# Side-chain recognition between a minibinder and Metlim_0128

The target is the UPF0235 protein Metlim_0128 from Methanomicrobiaceae.

Target sequence: MNLEDAVFKSGTGITITLDVSPGSKKTQFPSGYNEWRKAILCRISAPPVDGKANKEIERAVSDFFSIPKRNVSIISGQTSSLKRVLIEGIEPDRAVELLKSSINK

Starting minibinder: SNGLSPEEKADKRRQLAIQREMSRATDQMLDVAHALQIDDIEMARKLKSYVKQGNGAKNAKELEKILKDLLKALDAFLVKALAIQAAAQ

The two are predicted to dock like this:
Amino acid sequence: MNLEDAVFKSGTGITITLDVSPGSKKTQFPSGYNEWRKAILCRISAPPVDGKANKEIERAVSDFFSIPKRNVSIISGQTSSLKRVLIEGIEPDRAVELLKSSINK
Amino acid sequence: SNGLSPEEKADKRRQLAIQREMSRATDQMLDVAHALQIDDIEMARKLKSYVKQGNGAKNAKELEKILKDLLKALDAFLVKALAIQAAAQ
């Protein structure tokens, strides 16, 4: 599992790649890792193509990393299941550590 | 959504197409930055700003103006990236 392929140093933080699956009763981030797409899995209740879904994702990412919501922004894929998220205030190595710990449970 | 005129539906389809082009440009900037190990704080700031502006856009015409600015930023970034790559050789 090479989570480093989905986590990049960007600005004052990182950019991560997400593969978003709709139709879950409960929002889950992270919910796994896809080696072929090099993307962190995220489950949400809303379809991944509207603003409600994007806000749900930003909240889940903010909560997981303990980063203020204003520092979490979907910067690519607003209308796609494959999204890129900018997270300010965290280093790549720390983010990978937290993600690996959560996914390997 | 329900109740939209044909003109409003066409505008929404155009907005979606523009959003896809904005994502393609953003992905290209990020992929090039990652491949060349360019850590550009100004690029990240601009990308966040374009997303914020896009979220406030009321129609496809407003989104097109933002896409134009994003494409200019992409062009400027690619020139910078090529110069950095050439200097490293």
């Amino acid at each position: 599992m090479n989570l480093e392929d989905a986590v990049f140093k960007s600005g004052t933080g990182i950019t991560i790649t997400l593969d978003v699956s709709p139709g879950s009763k409960k929002t889950q981030f992270p919910s796994g890792y896809n080696e072929w797409r090099k993307a962190i899995l995220c489950r949400i209740s809303a379809p991944p193509v509207d603003g409600k879904a994007n806000k749900e994702i930003e909240r889940a990412v903010s909560d997981f990393f303990s980063i203020p919501k204003r520092n979490v922004s979907i910067i690519s894929g607003q209308t796609s299941s494959l999204k890129r998220v900018l997270i300010e205030g965290i280093e790549p190595d720390r983010a990978v550590e937290l993600l690996k710990s959560s996914i390997n449970k | 959504s329900n109740g939209l005129s044909p003109e409003e539906k066409a505008d929404k389809r155009r907005q979606l197409a523009i959003q896809r082009e904005m994502s393609r440009a953003t992905d290209q900037m990020l992929d090039v930055a990652h491949a060349l190990q360019i850590d550009d704080i100004e690029m990240a700031r601009k990308l966040k700003s374009y997303v914020k502006q896009g979220n406030g856009a009321k129609n496809a015409k407003e989104l097109e103006k933002i896409l134009k600015d994003l494409l200019k930023a992409l062009d400027a970034f690619l020139v910078k990236a090529l110069a950095i790559q050439a200097a490293a050789q």

All structures and effects on binding described here are computed rather than measured, and they may be mistaken.

## Helix 1 and the target's G77–T79 loop

The first variant combines S23T and H34S, both in binder helix 1, and is predicted to bind far worse than the start. In the starting design, S23 hydrogen bonds with target S76, G77 and Q78, while H34 rests against target F8. The variant has no reliable modelled placement, and the loss cannot be assigned to either substitution alone.

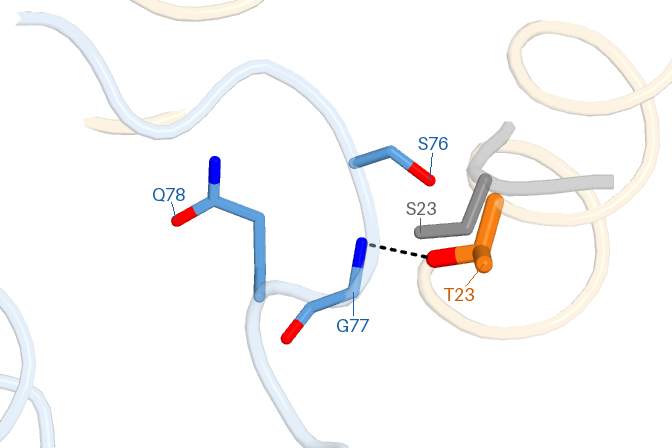
Binder S23T beside target S76, G77 and Q78, with the old side chain gray, the new one orange and target residues blue. Here and below, any dashes link polar atoms that lie close in one sampled model; only those that persist from model to model count as bonds in the text.

S23D comes out ahead in the prediction and becomes the working design. The aspartate lies against target G77 and Q78 and hydrogen bonds to the backbone from G77 through T79, as well as to the T79 side chain, although binder T26 loses touch with target I75. A carboxylate readily accepts hydrogen bonds from backbone amides, which may be why it suits this loop.

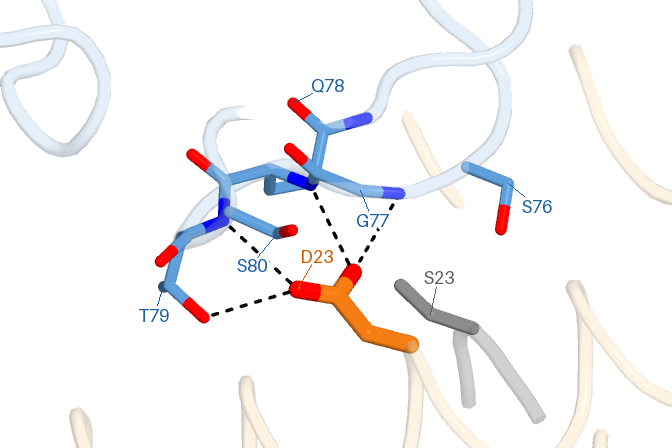
Binder S23D with the target segment from S76 to S80.

## Helix 2 and the loop leading into it

With K48T in helix 2, the binder is predicted to bind more weakly. Lysine reaches the backbone of target R70 and forms a salt bridge with target E88, whereas threonine only grazes target S73, I75 and L86. Length and positive charge probably both matter here, and K48 stays.

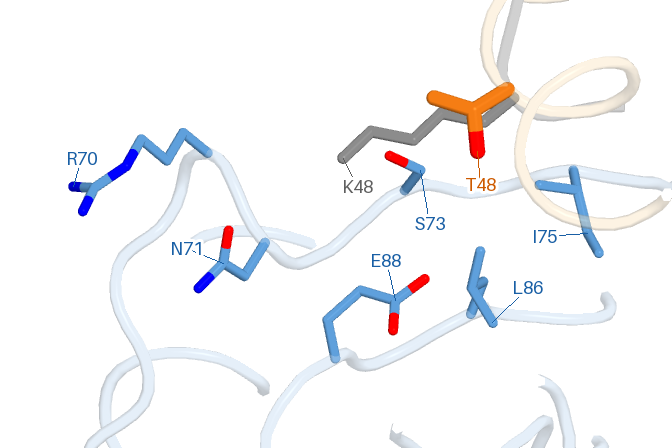
Binder K48T among target R70, S73, I75, L86 and E88.

Pairing D39N in the binder's loop with A44V in helix 2 has a positive predicted effect. Asparagine keeps the aspartate's hydrogen bond to the target G11 backbone and extends its packing from target S10 to K9 and G11. Valine settles against target S10, G11 and L86, a patch that alanine hardly reaches. Closer packing could explain the gain, but neither substitution is tested alone. Both enter the working design.

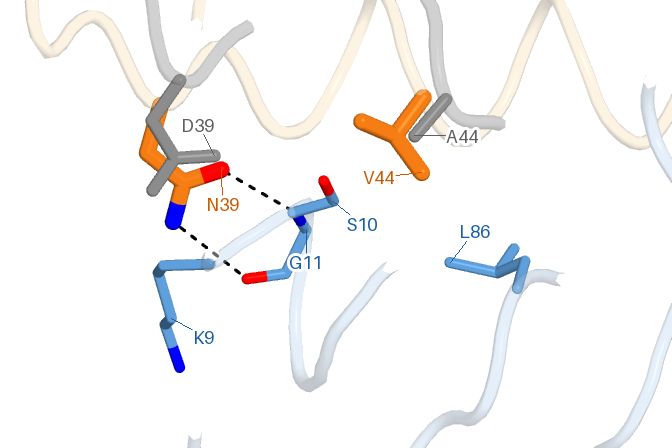
Binder D39N and A44V near target K9, S10, G11 and L86.

## The middle of helix 1

L30P comes out far behind in the prediction. Leucine lies across target I75 and R84, and with proline in its place no convincing complex emerges. Proline removes much of that hydrophobic surface and lacks the amide hydrogen a helix needs, so it may damage both the contact and its support.

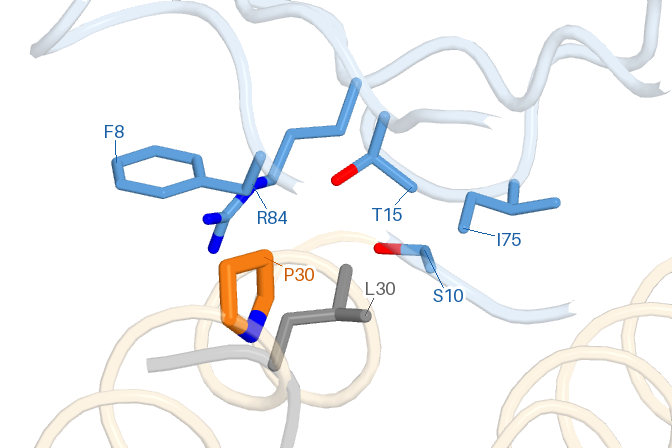
Binder L30P laid onto the working design's pose, with target F8, T15, I75 and R84.

D23S restores the starting serine and is predicted to bind far worse. In the current working design, aspartate sits against target S76 and hydrogen bonds to the G77 backbone. Serine keeps the bond to G77 and adds another to target Q78, but the S76 packing goes, as does the packing of binder Q19 against Q78. The comparison again suggests that this loop prefers a carboxylate to a hydroxyl.

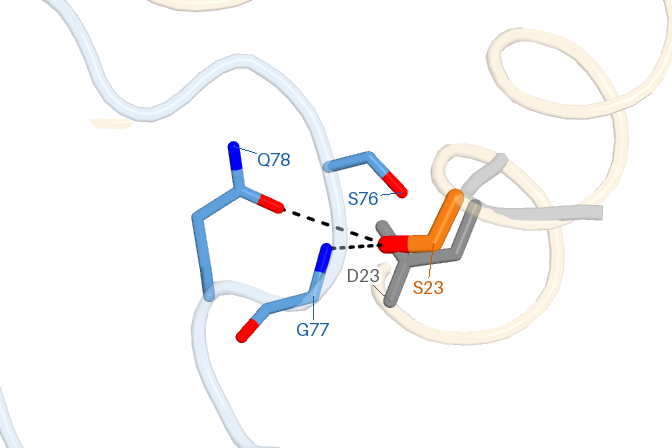
Binder D23S next to target S76, G77 and Q78.

For D27Q, the predicted effect is strongly negative. Aspartate hydrogen bonds to target S76 and makes a salt bridge with target R84, while neutral glutamine scarcely meets either. Binder D23 and T26 gain contacts and N39 loses its packing against target G11, but the missing charge pair is the likeliest cause of the decline.

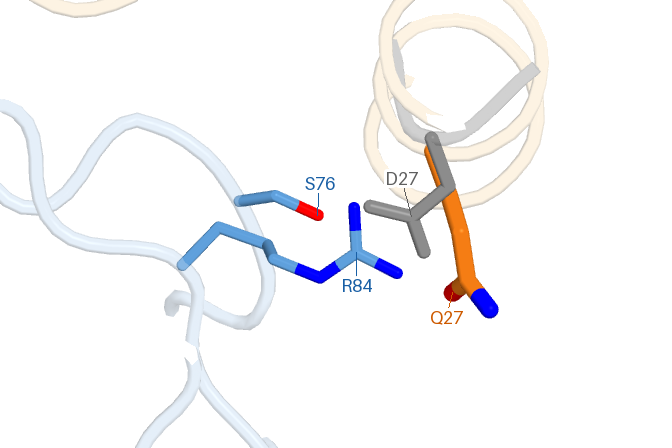
Binder D27Q with target S76 and R84.

## Around target G11, I75 and S76

I41A, in helix 2, leaves predicted binding about the same. Isoleucine covers target G11, which alanine only brushes, and binder N39 also stops packing there. Meanwhile binder T26 and K48 gain packing against target S76 and E88, respectively. The bulk of I41 appears dispensable, but the working design is unchanged.

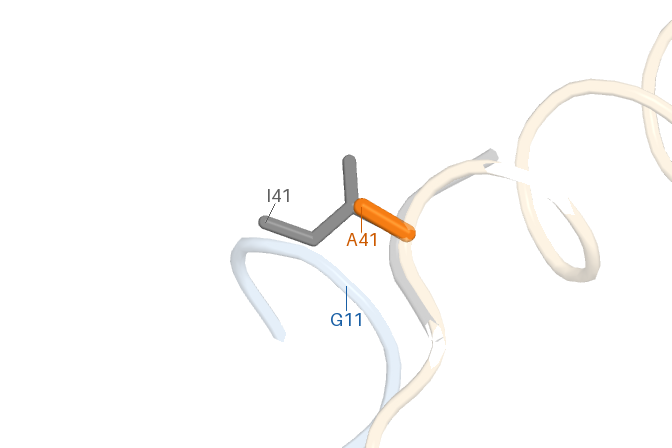
Binder I41A beside target G11.

The helix 1 variant T26L is predicted to bind worse. Threonine sits at the limit of contact with target I75 and S76. Leucine presses against S76, and binder D23 gains contacts with target G77 and Q78. These additions do not explain the loss, though the site may accommodate a larger side chain only at some cost.

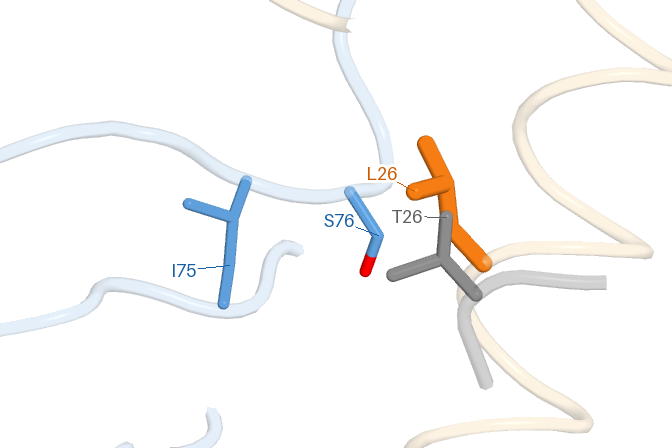
Binder T26L facing target I75 and S76.

I41Q comes out about level in the prediction and is not carried forward. Glutamine lies against target G11 as isoleucine does, and binder T26 and K48 again pick up packing. Since small, polar and hydrophobic residues fare alike, position 41 seems to contribute little specificity.

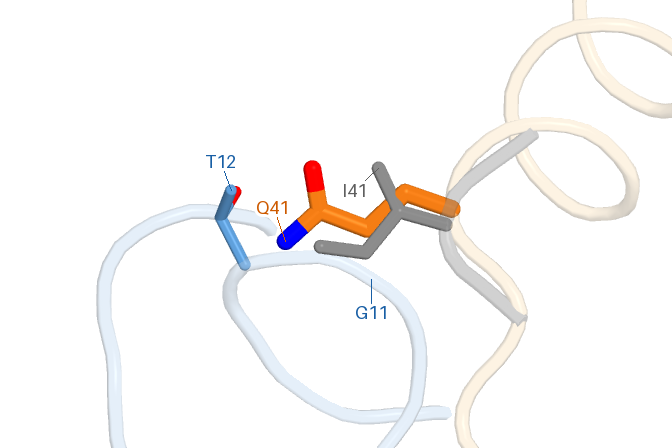
Binder I41Q near target G11 and T12.

R20Q, in helix 1, has an essentially neutral predicted effect. Neither arginine nor glutamine holds a lasting contact with the target, which probably explains why the charge can go. The only contact gained is packing between binder K48 and target E88, and R20 is retained.

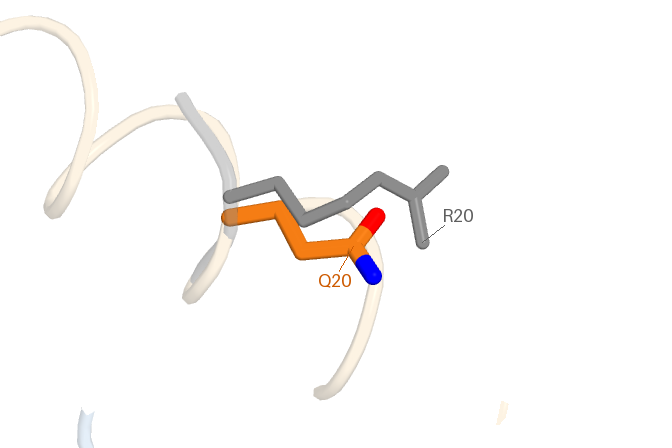
Binder R20Q, with no target residue near enough to be drawn.

With V51A in helix 2, the binder is predicted to bind more tightly, and the substitution joins the working design. Alanine still touches target I75, as valine does. Binder T26 gains packing against target S76 and binder K48 against target E88, while N39 loses its packing against target G11. The same shifts accompany the neutral I41A, so they cannot readily account for the gain. A smaller side chain may simply fit more comfortably over I75.

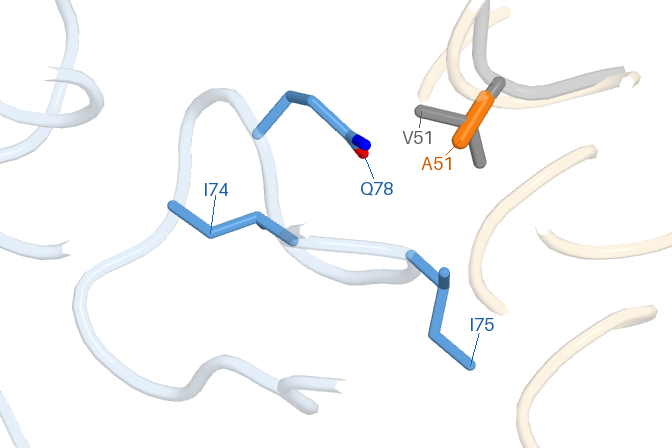
Binder V51A with target I74, I75 and Q78.

## Helix 1 across the target's strands

Together, D23M and L30E put the binder far behind in the prediction, with no dependable bound arrangement. Methionine lacks the carboxylate that D23 offers to the target G77 backbone, and glutamate brings a charge to where L30 meets target I75 and R84. Either could be harmful, and this variant does not separate them.

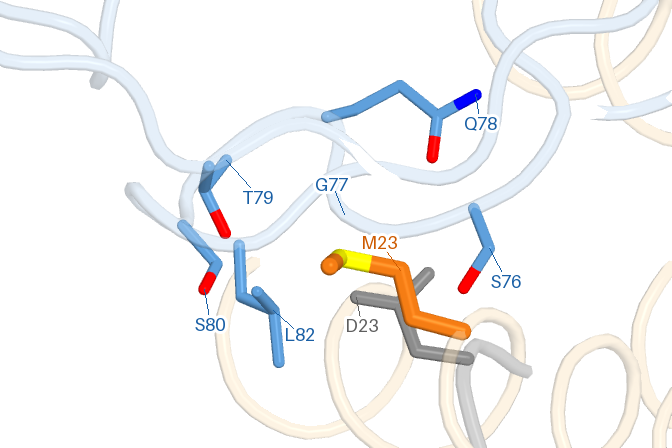
Binder D23M laid onto the working design's pose, beside target S76 to S80 and L82.

T26H is predicted to bind far more weakly. Threonine now rests against target S76, but the histidine variant cannot be placed with confidence, so its contacts are unknown. Taken with T26L, the result suggests limited room, with a rigid ring harder to accommodate than leucine.

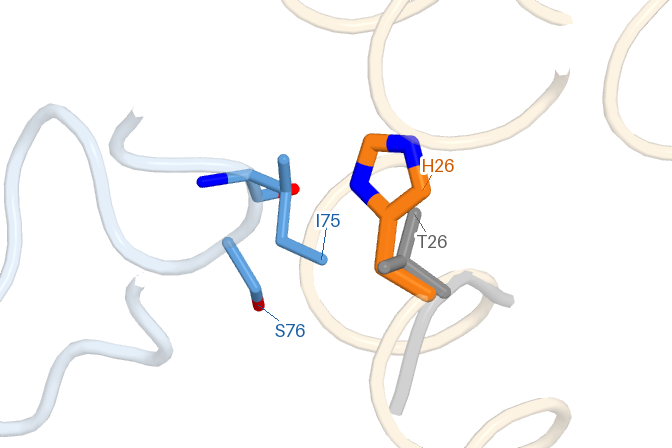
Binder T26H laid onto the working design's pose, near target I75 and S76.

The predicted effect of H34R is strongly negative. Arginine preserves histidine's contact with target F8 and even adds a hydrogen bond to the target D5 backbone, so the contacts leave the result unexplained. One possibility is that a strongly hydrated, permanently charged group is costly at this site.

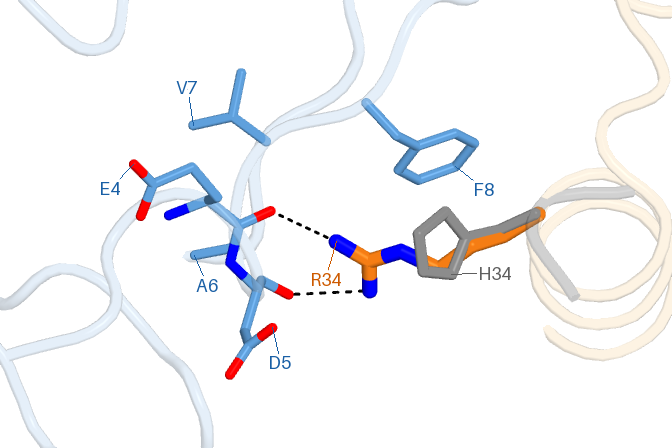
Binder H34R alongside target residues E4 to F8.

L30E on its own is predicted to bind far worse, and no well-defined complex is found. This substitution is therefore damaging even with D23 intact. Although glutamate could in principle pair with target R84, leucine also covers target I75, and burying a carboxylate against that nonpolar side chain is probably unfavorable.

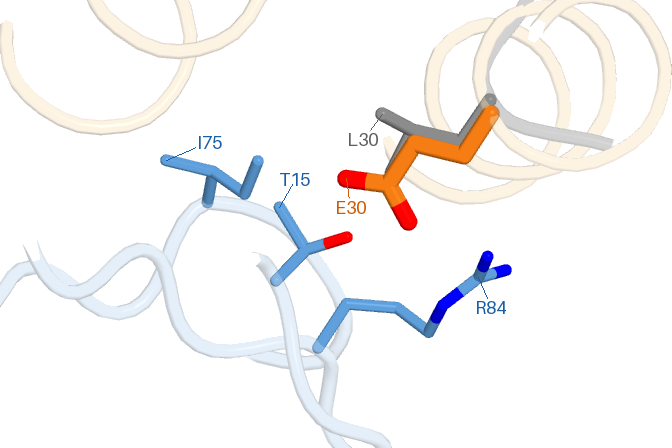
Binder L30E laid onto the working design's pose, with target T15, I75 and R84.

## The target's F8–G11 segment

H34M makes little difference to predicted binding, and histidine stays. Methionine lies against target F8 just as histidine does, and its sulfur-containing chain is a common partner for aromatic rings. Set beside H34R, this suggests that the site accepts uncharged packing partners of quite different shapes.

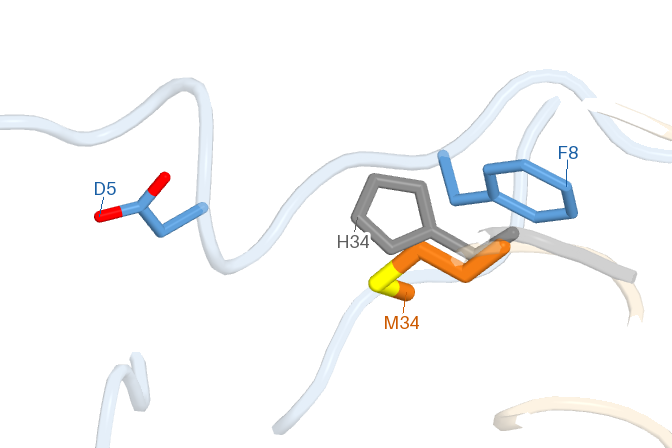
Binder H34M beside target D5 and F8.

V44M, in helix 2, comes out roughly even with the working design in the prediction and is not adopted. Methionine meets target S10, G11 and L86, the same residues as valine. The patch apparently tolerates a longer nonpolar side chain without rewarding it.

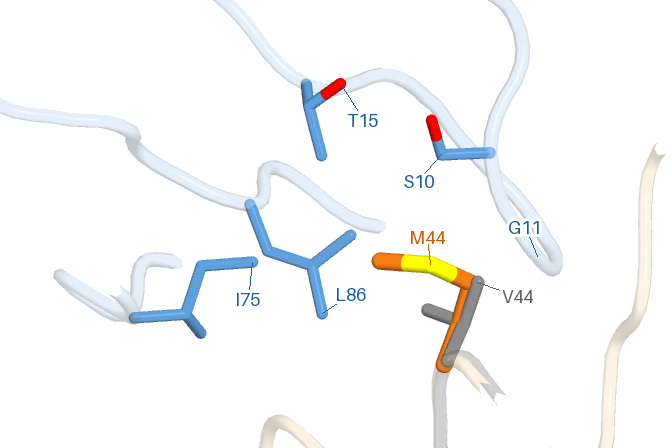
Binder V44M among target S10, G11, T15, I75 and L86.

## The interface as a whole

The best design of the series carries S23D, D39N, A44V and V51A, and is predicted to bind far better than the start, with a confidently modelled interface.

Final sequence: SNGLSPEEKADKRRQLAIQREMDRATDQMLDVAHALQINDIEMVRKLKSYAKQGNGAKNAKELEKILKDLLKALDAFLVKALAIQAAAQ

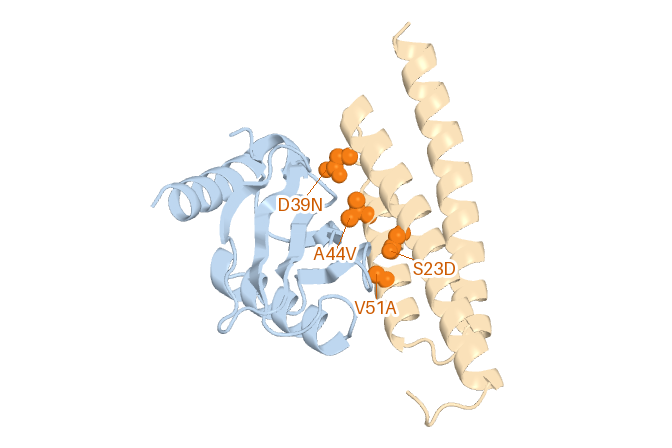
The whole final complex, with the target pale blue, the binder pale orange and side chains that differ from the start shown as orange spheres.

The predictions favor a helix 1 that presents aspartate at position 23 to the target's G77 loop, aspartate at 27 to target S76 and R84, and leucine at 30 to target I75 and R84. Binder D31 also pairs with R84, though it is never varied. Position 26 does best with the compact threonine, and position 34 can meet target F8 with either histidine or methionine.

On helix 2, they favor lysine at 48 to reach target E88 and a small alanine at 51 over target I75. Binder N39 and V44 are favored as a pair around target K9 to G11, with methionine serving about equally at 44. Binder positions 20 and 41 tolerate the replacements tried.

In the binder, the predictions argue against proline or glutamate at 30, bulkier residues at 26, arginine at 34, and giving up the charged side chains at 23, 27 and 48.